# Mutating a minibinder against heat shock protein beta-7

The target is the sHSP domain of human heat shock protein beta-7.

Target sequence: PLAFPARPGGAGNIKTLGDAYEFAVDVRDFSPEDIIVTTSNNHIEVRAEKLAADGTVMNTFAHKCQLPEDVDPTSVTSALREDGSLTIRARRHPHTEHVQQTFRTEIKI

Starting minibinder: MSSSEFEKQLRRLRRLMRALRRARKAGDSEAAKEIAAEIKALIKDISEENDRNIILPPGFRVEEQ

Co-folded model of the target and the binder:
Amino acid sequence: PLAFPARPGGAGNIKTLGDAYEFAVDVRDFSPEDIIVTTSNNHIEVRAEKLAADGTVMNTFAHKCQLPEDVDPTSVTSALREDGSLTIRARRHPHTEHVQQTFRTEIKI
Amino acid sequence: MSSSEFEKQLRRLRRLMRALRRARKAGDSEAAKEIAAEIKALIKDISEENDRNIILPPGFRVEEQ
Repeated sequence: PLAFPARPGGAGNIKTLGDAYEFAVDVRDFSPEDIIVTTSNNHIEVRAEKLAADGTVMNTFAHKCQLPEDVDPTSVTSALREDGSLTIRARRHPHTEHVQQTFRTEIKI
Repeated sequence: MSSSEFEKQLRRLRRLMRALRRARKAGDSEAAKEIAAEIKALIKDISEENDRNIILPPGFRVEEQ
């Protein structure tokens, strides 16, 4: 089997996009306010908790992954996509300055 | 060791995020400003006490331009 992107509650492979790393986490059962992403050194943890109307926890999710050692933990961003996947993107630490303003995607990847 | 304290902080953060969503939906801009300030302060506390960064989804980020 070459792919496993249909794995519920799991994460996909880490992909390299130029000077950035990207991966996705399946959080289709959660809303943005349920999700918190934390970073510590080269570890990223995605945690989600959905509450019932009475305030008790209905559903929880946790996933940890390790990024390459050259990741700048302050550059980590997240975006929730329409298909219920949370995309995590991080930049490499050694790239310390802005590039030309002619094409911004060159500094995001 | 401090993992139990960290989890308490995360639960409080989630409560504030939910309150912010409710305040914005209700059009209560003053409450939303207060809650956003509390979120910013809590994130700073968590980061300093746990040596971690907190990343929130778009729409909840305190530094959003």

All structures and binding outcomes here are predictions from modelled complexes, not measurements.

## Arg14Met, Arg52Val and Asn53Pro

Per the model, these mutations together probably lower affinity. On the binder's first helix, Arg14 forms a salt bridge with target Glu49 and a hydrogen bond to the target's Asp34 backbone. Met14 makes neither, which may explain the loss. Loop residue 52 shifts from target Ser40 to Thr38, while Pro53 keeps the strand paired with target Thr39.

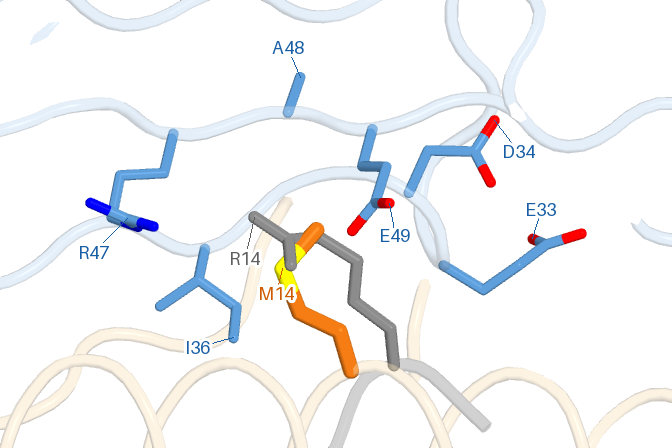
Arg14Met beside target Asp34, Ile36 and Glu49, with the old side chain gray, the new one orange and target residues blue. Dashes in these pictures mark polar contacts in a single prediction; a bond that most other predictions lack is treated as absent in the text.

## Leu10Ser and Arg14Lys

Compared with the current lead, still the starting design, this mutant shows essentially no change in predicted affinity. Lys14 preserves the salt bridge to target Glu49. Ser10 gives up most of leucine's contact with target Ile36 and Arg47, but binder Ile54 now meets Ile36, perhaps compensating.

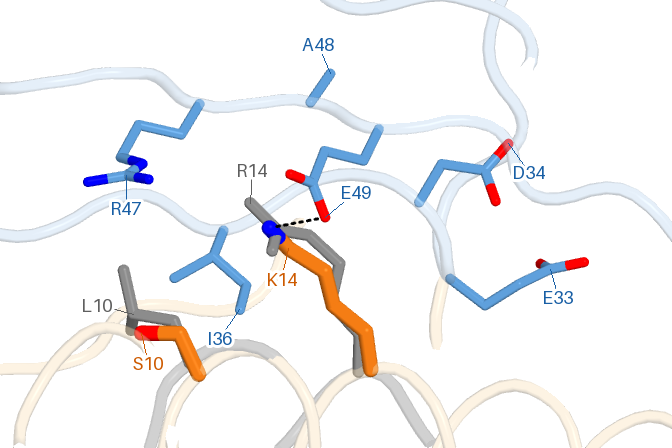
Leu10Ser and Arg14Lys near target Ile36, Arg47 and Glu49.

## Arg14Trp, Arg52Val and Asn53Gln

From what the model says, this combination likely enhances binding, and it becomes the current lead. Trp14 loses the salt bridge but keeps the hydrogen bond to target Asp34, and its ring spreads over target Ile36, Arg47, Ala48 and Glu49. Val52 only grazes the target and Gln53 retains the backbone pairing, so tryptophan is a plausible contributor, though it is not tested alone.

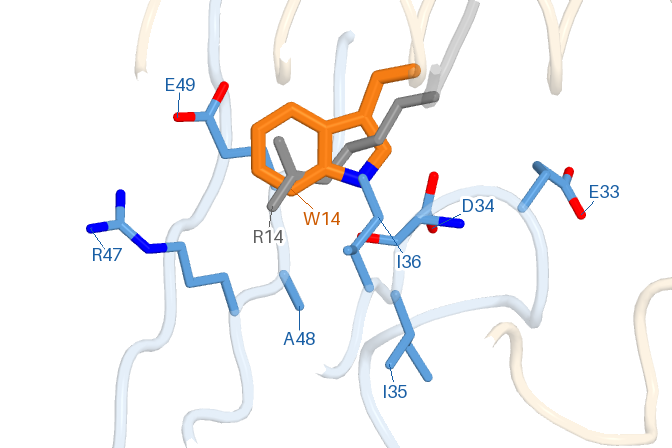
Arg14Trp with target Asp34, Ile36 and Arg47 through Glu49.

## Met17Val, Arg18Asp, Val52Ser and Pro57Val

For binding, this set is predicted to be very harmful. Helix residue Arg18 loses its salt bridge to target Asp34 and its hydrogen bond to the target's Glu49 backbone, and aspartate probably suits that acidic patch poorly. Val17 no longer reaches target Ile36, Val57 loosens from target Pro32 and Ile35, and the whole binder shifts, so the blame may be shared.

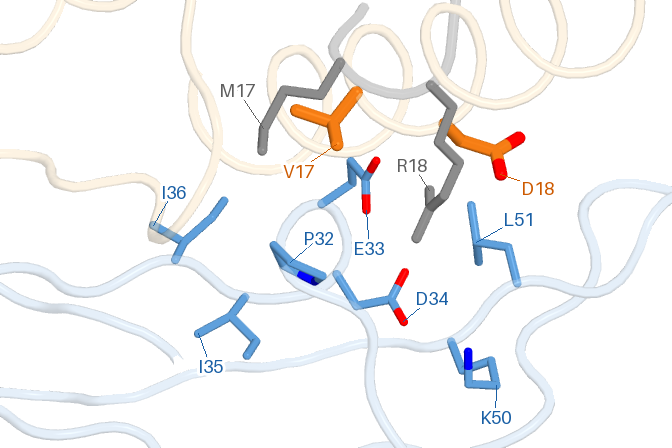
Arg18Asp and Met17Val near target Glu33, Asp34, Ile36 and Leu51.

## Gly59Glu

Per the model, Gly59Glu probably does not alter affinity, and it is not kept. This loop position gains contact with target Pro32 but brings a negative charge near target Glu33. The effects may cancel.

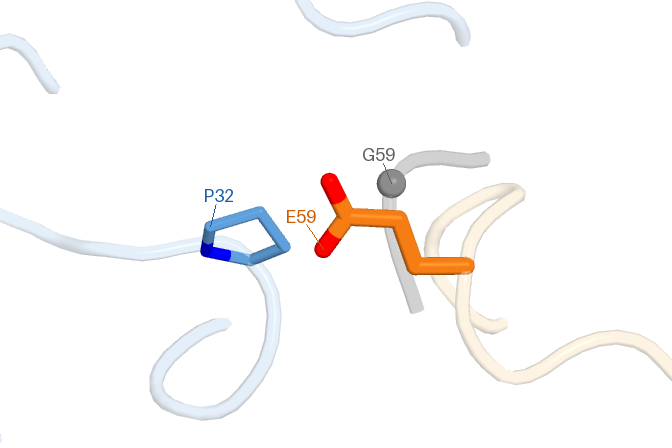
Gly59Glu beside target Pro32.

## Trp14Leu, Met17Phe, Arg21Tyr and Leu56Glu

Relative to the current lead, this mutant shows a loss of predicted affinity. Leu14 covers less surface than tryptophan and lacks its hydrogen bond to target Asp34, while Tyr21 drops the salt bridge to target Glu33. Binder Glu7 also parts from target Arg47. Contacts at positions 17 and 56 change little, so the accumulated polar losses are a reasonable suspect.

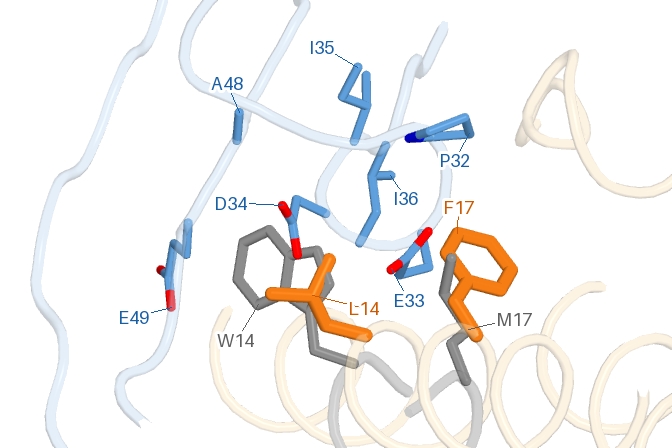
Trp14Leu and Met17Phe with target Glu33, Asp34, Ile36 and Glu49.

## Trp14Phe and Pro58Trp

The model suggests that this pair has no real effect on binding, so the current lead stays. Phe14 covers much the same patch but cannot hydrogen-bond to target Asp34. In the loop, Trp58 gains a backbone hydrogen bond with target Ser78, possibly offsetting that loss.

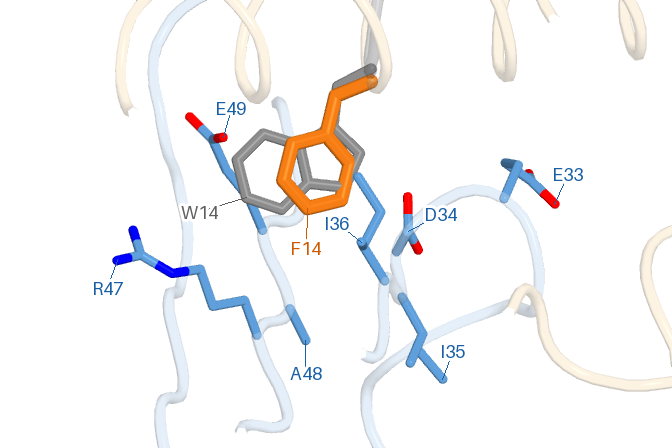
Trp14Phe near target Asp34, Ile36, Ala48 and Glu49.

## Arg18Tyr, Asp51Lys, Ile55Met and Gly59Leu

For binding, these mutations are computed to be harmful. Tyr18 gives up arginine's polar links to target Asp34 and Glu49. Met55 stays paired with target Val37, Lys51 only skims the surface, and Leu59 adds contacts with target Lys108 and Ile109. Suspicion again falls on losing Arg18, although that change is not isolated.

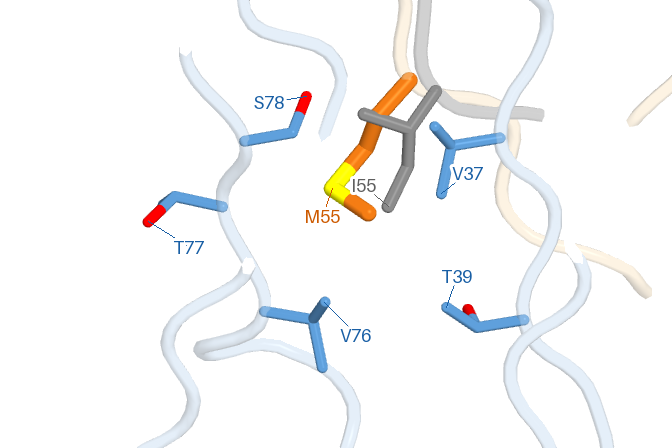
Ile55Met among target Val37, Val76 and Thr77.

## Asp51His

According to the model, Asp51His probably leaves affinity unchanged. The loop backbone gains a hydrogen bond to target Ser40, and binder Gln53 adds one to target Thr39. The contacts do not explain why these bring no benefit.

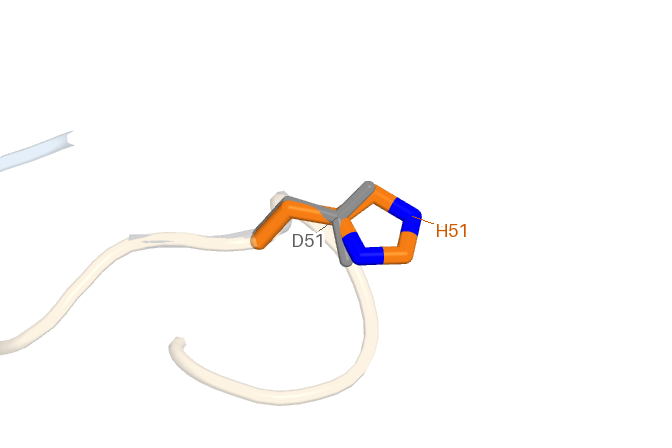
Asp51His, with no target residue close enough to be drawn.

## Pro58Ser

Compared with the current lead, the binder carrying Pro58Ser shows a gain in predicted affinity and takes its place. Proline rests against target Ser78 and Ala79 but has no amide hydrogen to donate. Serine has one, and its backbone now bonds to that of Ser78, the likely source of the gain. Trp58 makes this bond too, but its bulk or the accompanying Trp14Phe may hide the benefit.

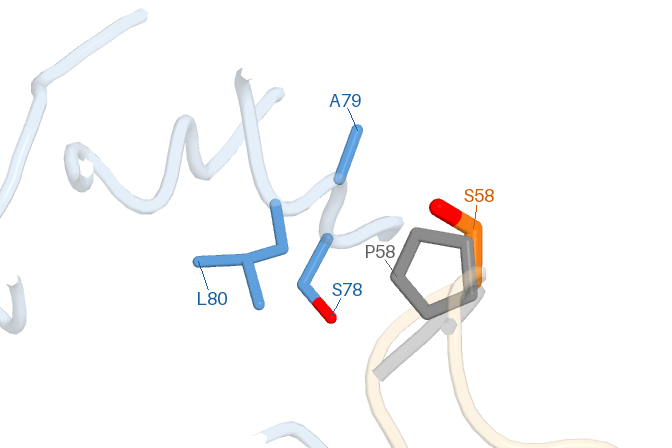
Pro58Ser alongside target Ser78, Ala79 and Leu80.

## Phe6Glu, Arg21Val, Asp51Gly and Gly59Glu

From what the model says, this set likely enhances binding slightly, and it is carried forward. On the helix, Glu6 takes over from Glu7 in pairing with target Arg47, while Val21 touches target Glu33 without the former salt bridge. Gly51 remains peripheral. Glu59 now reaches target Ala79 and hydrogen-bonds to the target's Leu80 backbone. It does neither in the earlier single mutant, so Ser58 may have repositioned the loop.

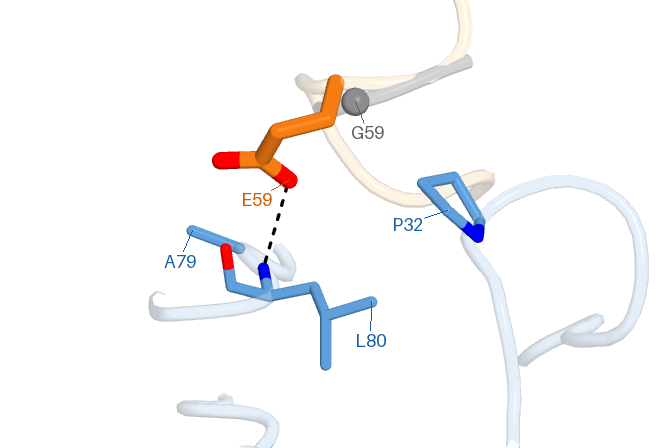
Gly59Glu with target Pro32, Ala79 and Leu80.

## Trp14Arg and Arg61Lys

For binding, this pair is predicted to be slightly beneficial, and both mutations enter the current lead. Arg14 trades tryptophan's broad coverage and hydrogen bond for the salt bridge to target Glu49, and binder Glu7 rejoins target Arg47. Loop position 61 has no lasting target contact before or after, so better charge pairing along the helix may account for the gain.

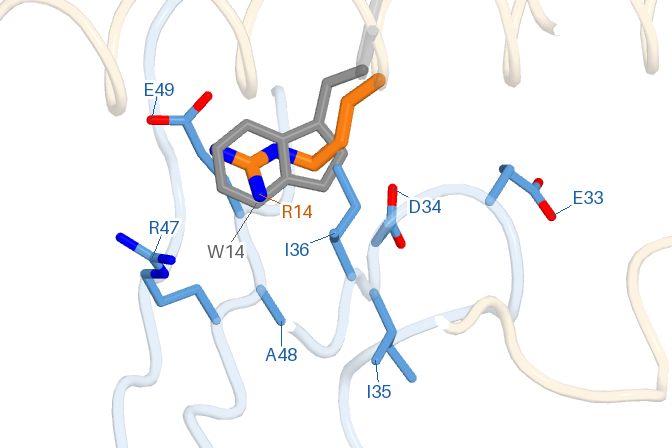
Trp14Arg near target Asp34, Ile36, Arg47 and Glu49.

## Arg14Trp and Ile54Val

Per the model, these mutations probably make no difference to affinity, and neither is kept. Trp14 recovers its wider footprint, but binder positions 7, 14 and 18 lose their salt bridges. On the strand, the shorter Val54 only brushes target Ile36. Tryptophan and arginine look like comparable options at position 14.

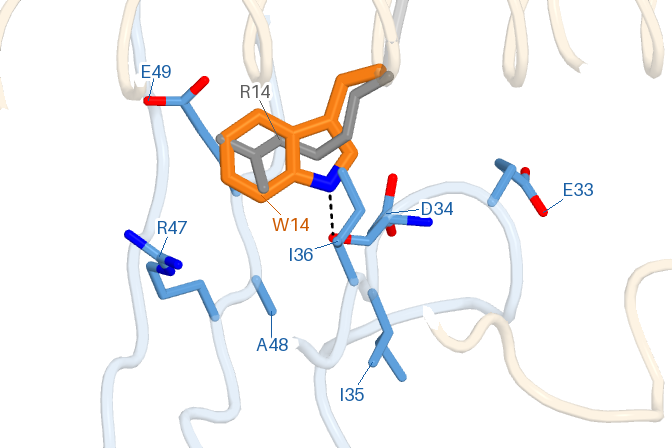
Arg14Trp beside target Asp34, Ile36, Ala48 and Glu49.

## Leu56Ile

Against the current lead, the Leu56Ile mutant shows no appreciable change in predicted affinity. Either loop residue bonds to target Ser78 through its backbone, which presumably makes the side-chain swap unimportant.

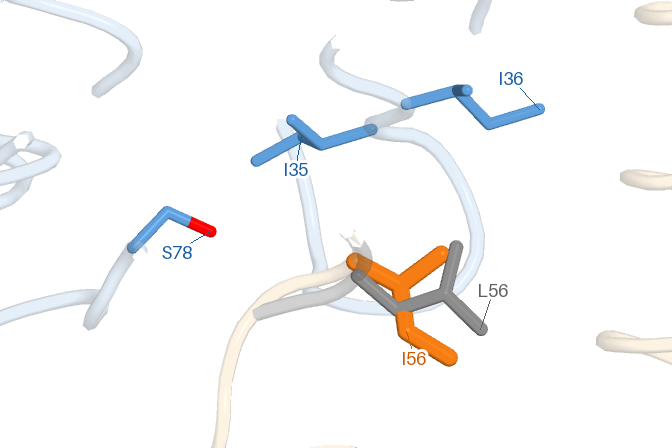
Leu56Ile near target Ile35, Ile36 and Ser78.

## Glu7Asp, Gln53Leu and Glu59Gln

Going by the model, this combination likely has no effect on binding. Asp7 still pairs with target Arg47, and Leu53 keeps the backbone bond with target Thr39 while reaching target Pro73 and Thr74. Gln59 reproduces glutamate's contacts, suggesting that charge is dispensable there.

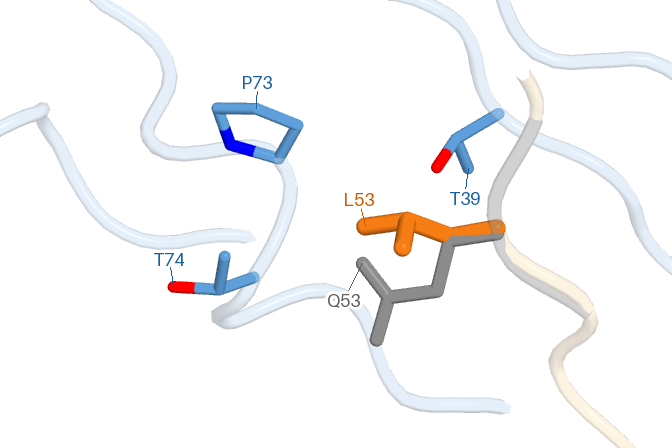
Gln53Leu with target Thr39, Pro73 and Thr74.

## Gly51Thr

For binding, Gly51Thr is predicted to be inconsequential. Like His51, Thr51 adds a backbone hydrogen bond to target Ser40 without evident benefit. Here binder Glu7 also loses its salt bridge to target Arg47.

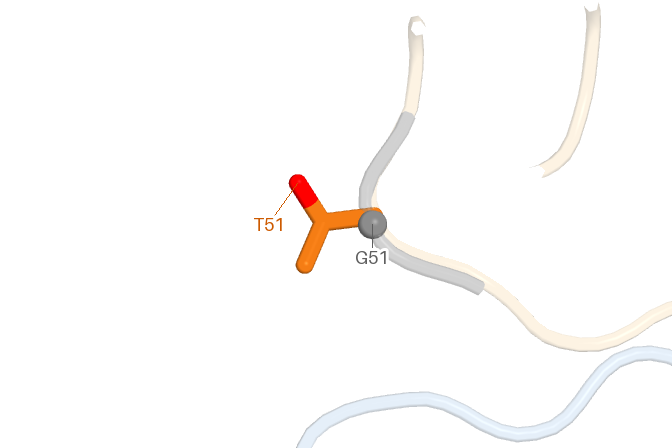
Gly51Thr, with no target residue near enough to be shown.

## The resulting design and what the target favors

The best design is the mutant made by Trp14Arg and Arg61Lys, and it is predicted to bind far better than the start. It carries Phe6Glu, Arg21Val, Asp51Gly, Arg52Val, Asn53Gln, Pro58Ser, Gly59Glu and Arg61Lys, with the original Arg14 restored.

Final sequence: MSSSEEEKQLRRLRRLMRALVRARKAGDSEAAKEIAAEIKALIKDISEENGVQIILPSEFKVEEQ

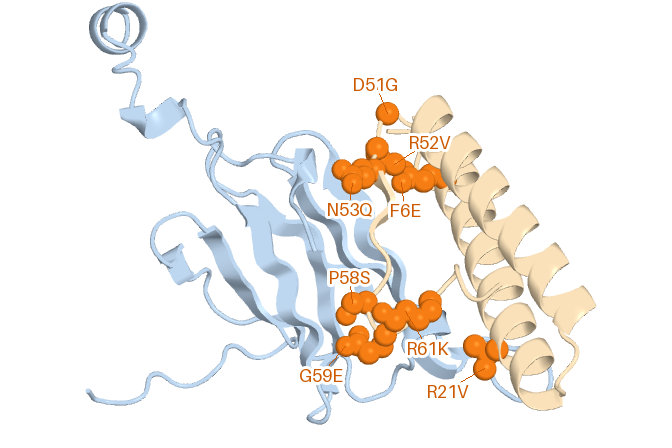
The whole final complex, with the target pale blue, the binder pale orange and side chains that differ from the start as orange spheres.

The predictions favor a helix that covers target Ile36 with nonpolar side chains (Leu10, Leu13 and Met17) and complements the surrounding charges. Acidic residues at binder positions 6 and 7 meet target Arg47, while binder Arg11, Arg14 and Arg18 engage target Glu49 and Asp34. Position 14 does well with either a positive charge or an aromatic ring.

Along the binder's strand and loop, they favor backbone hydrogen bonds from positions 53, 55 and 58 to target Thr39, Val37 and Ser78, respectively. Binder Ile55 and Pro57 supply nonpolar contact, serine is preferred to proline at 58, and glutamate or glutamine at 59 can reach the target's Leu80 backbone. Binder position 51 is tolerant.

The changes to avoid, all seen only in combined mutants, are replacing binder Arg18, especially with an acidic residue, and putting methionine or leucine at position 14.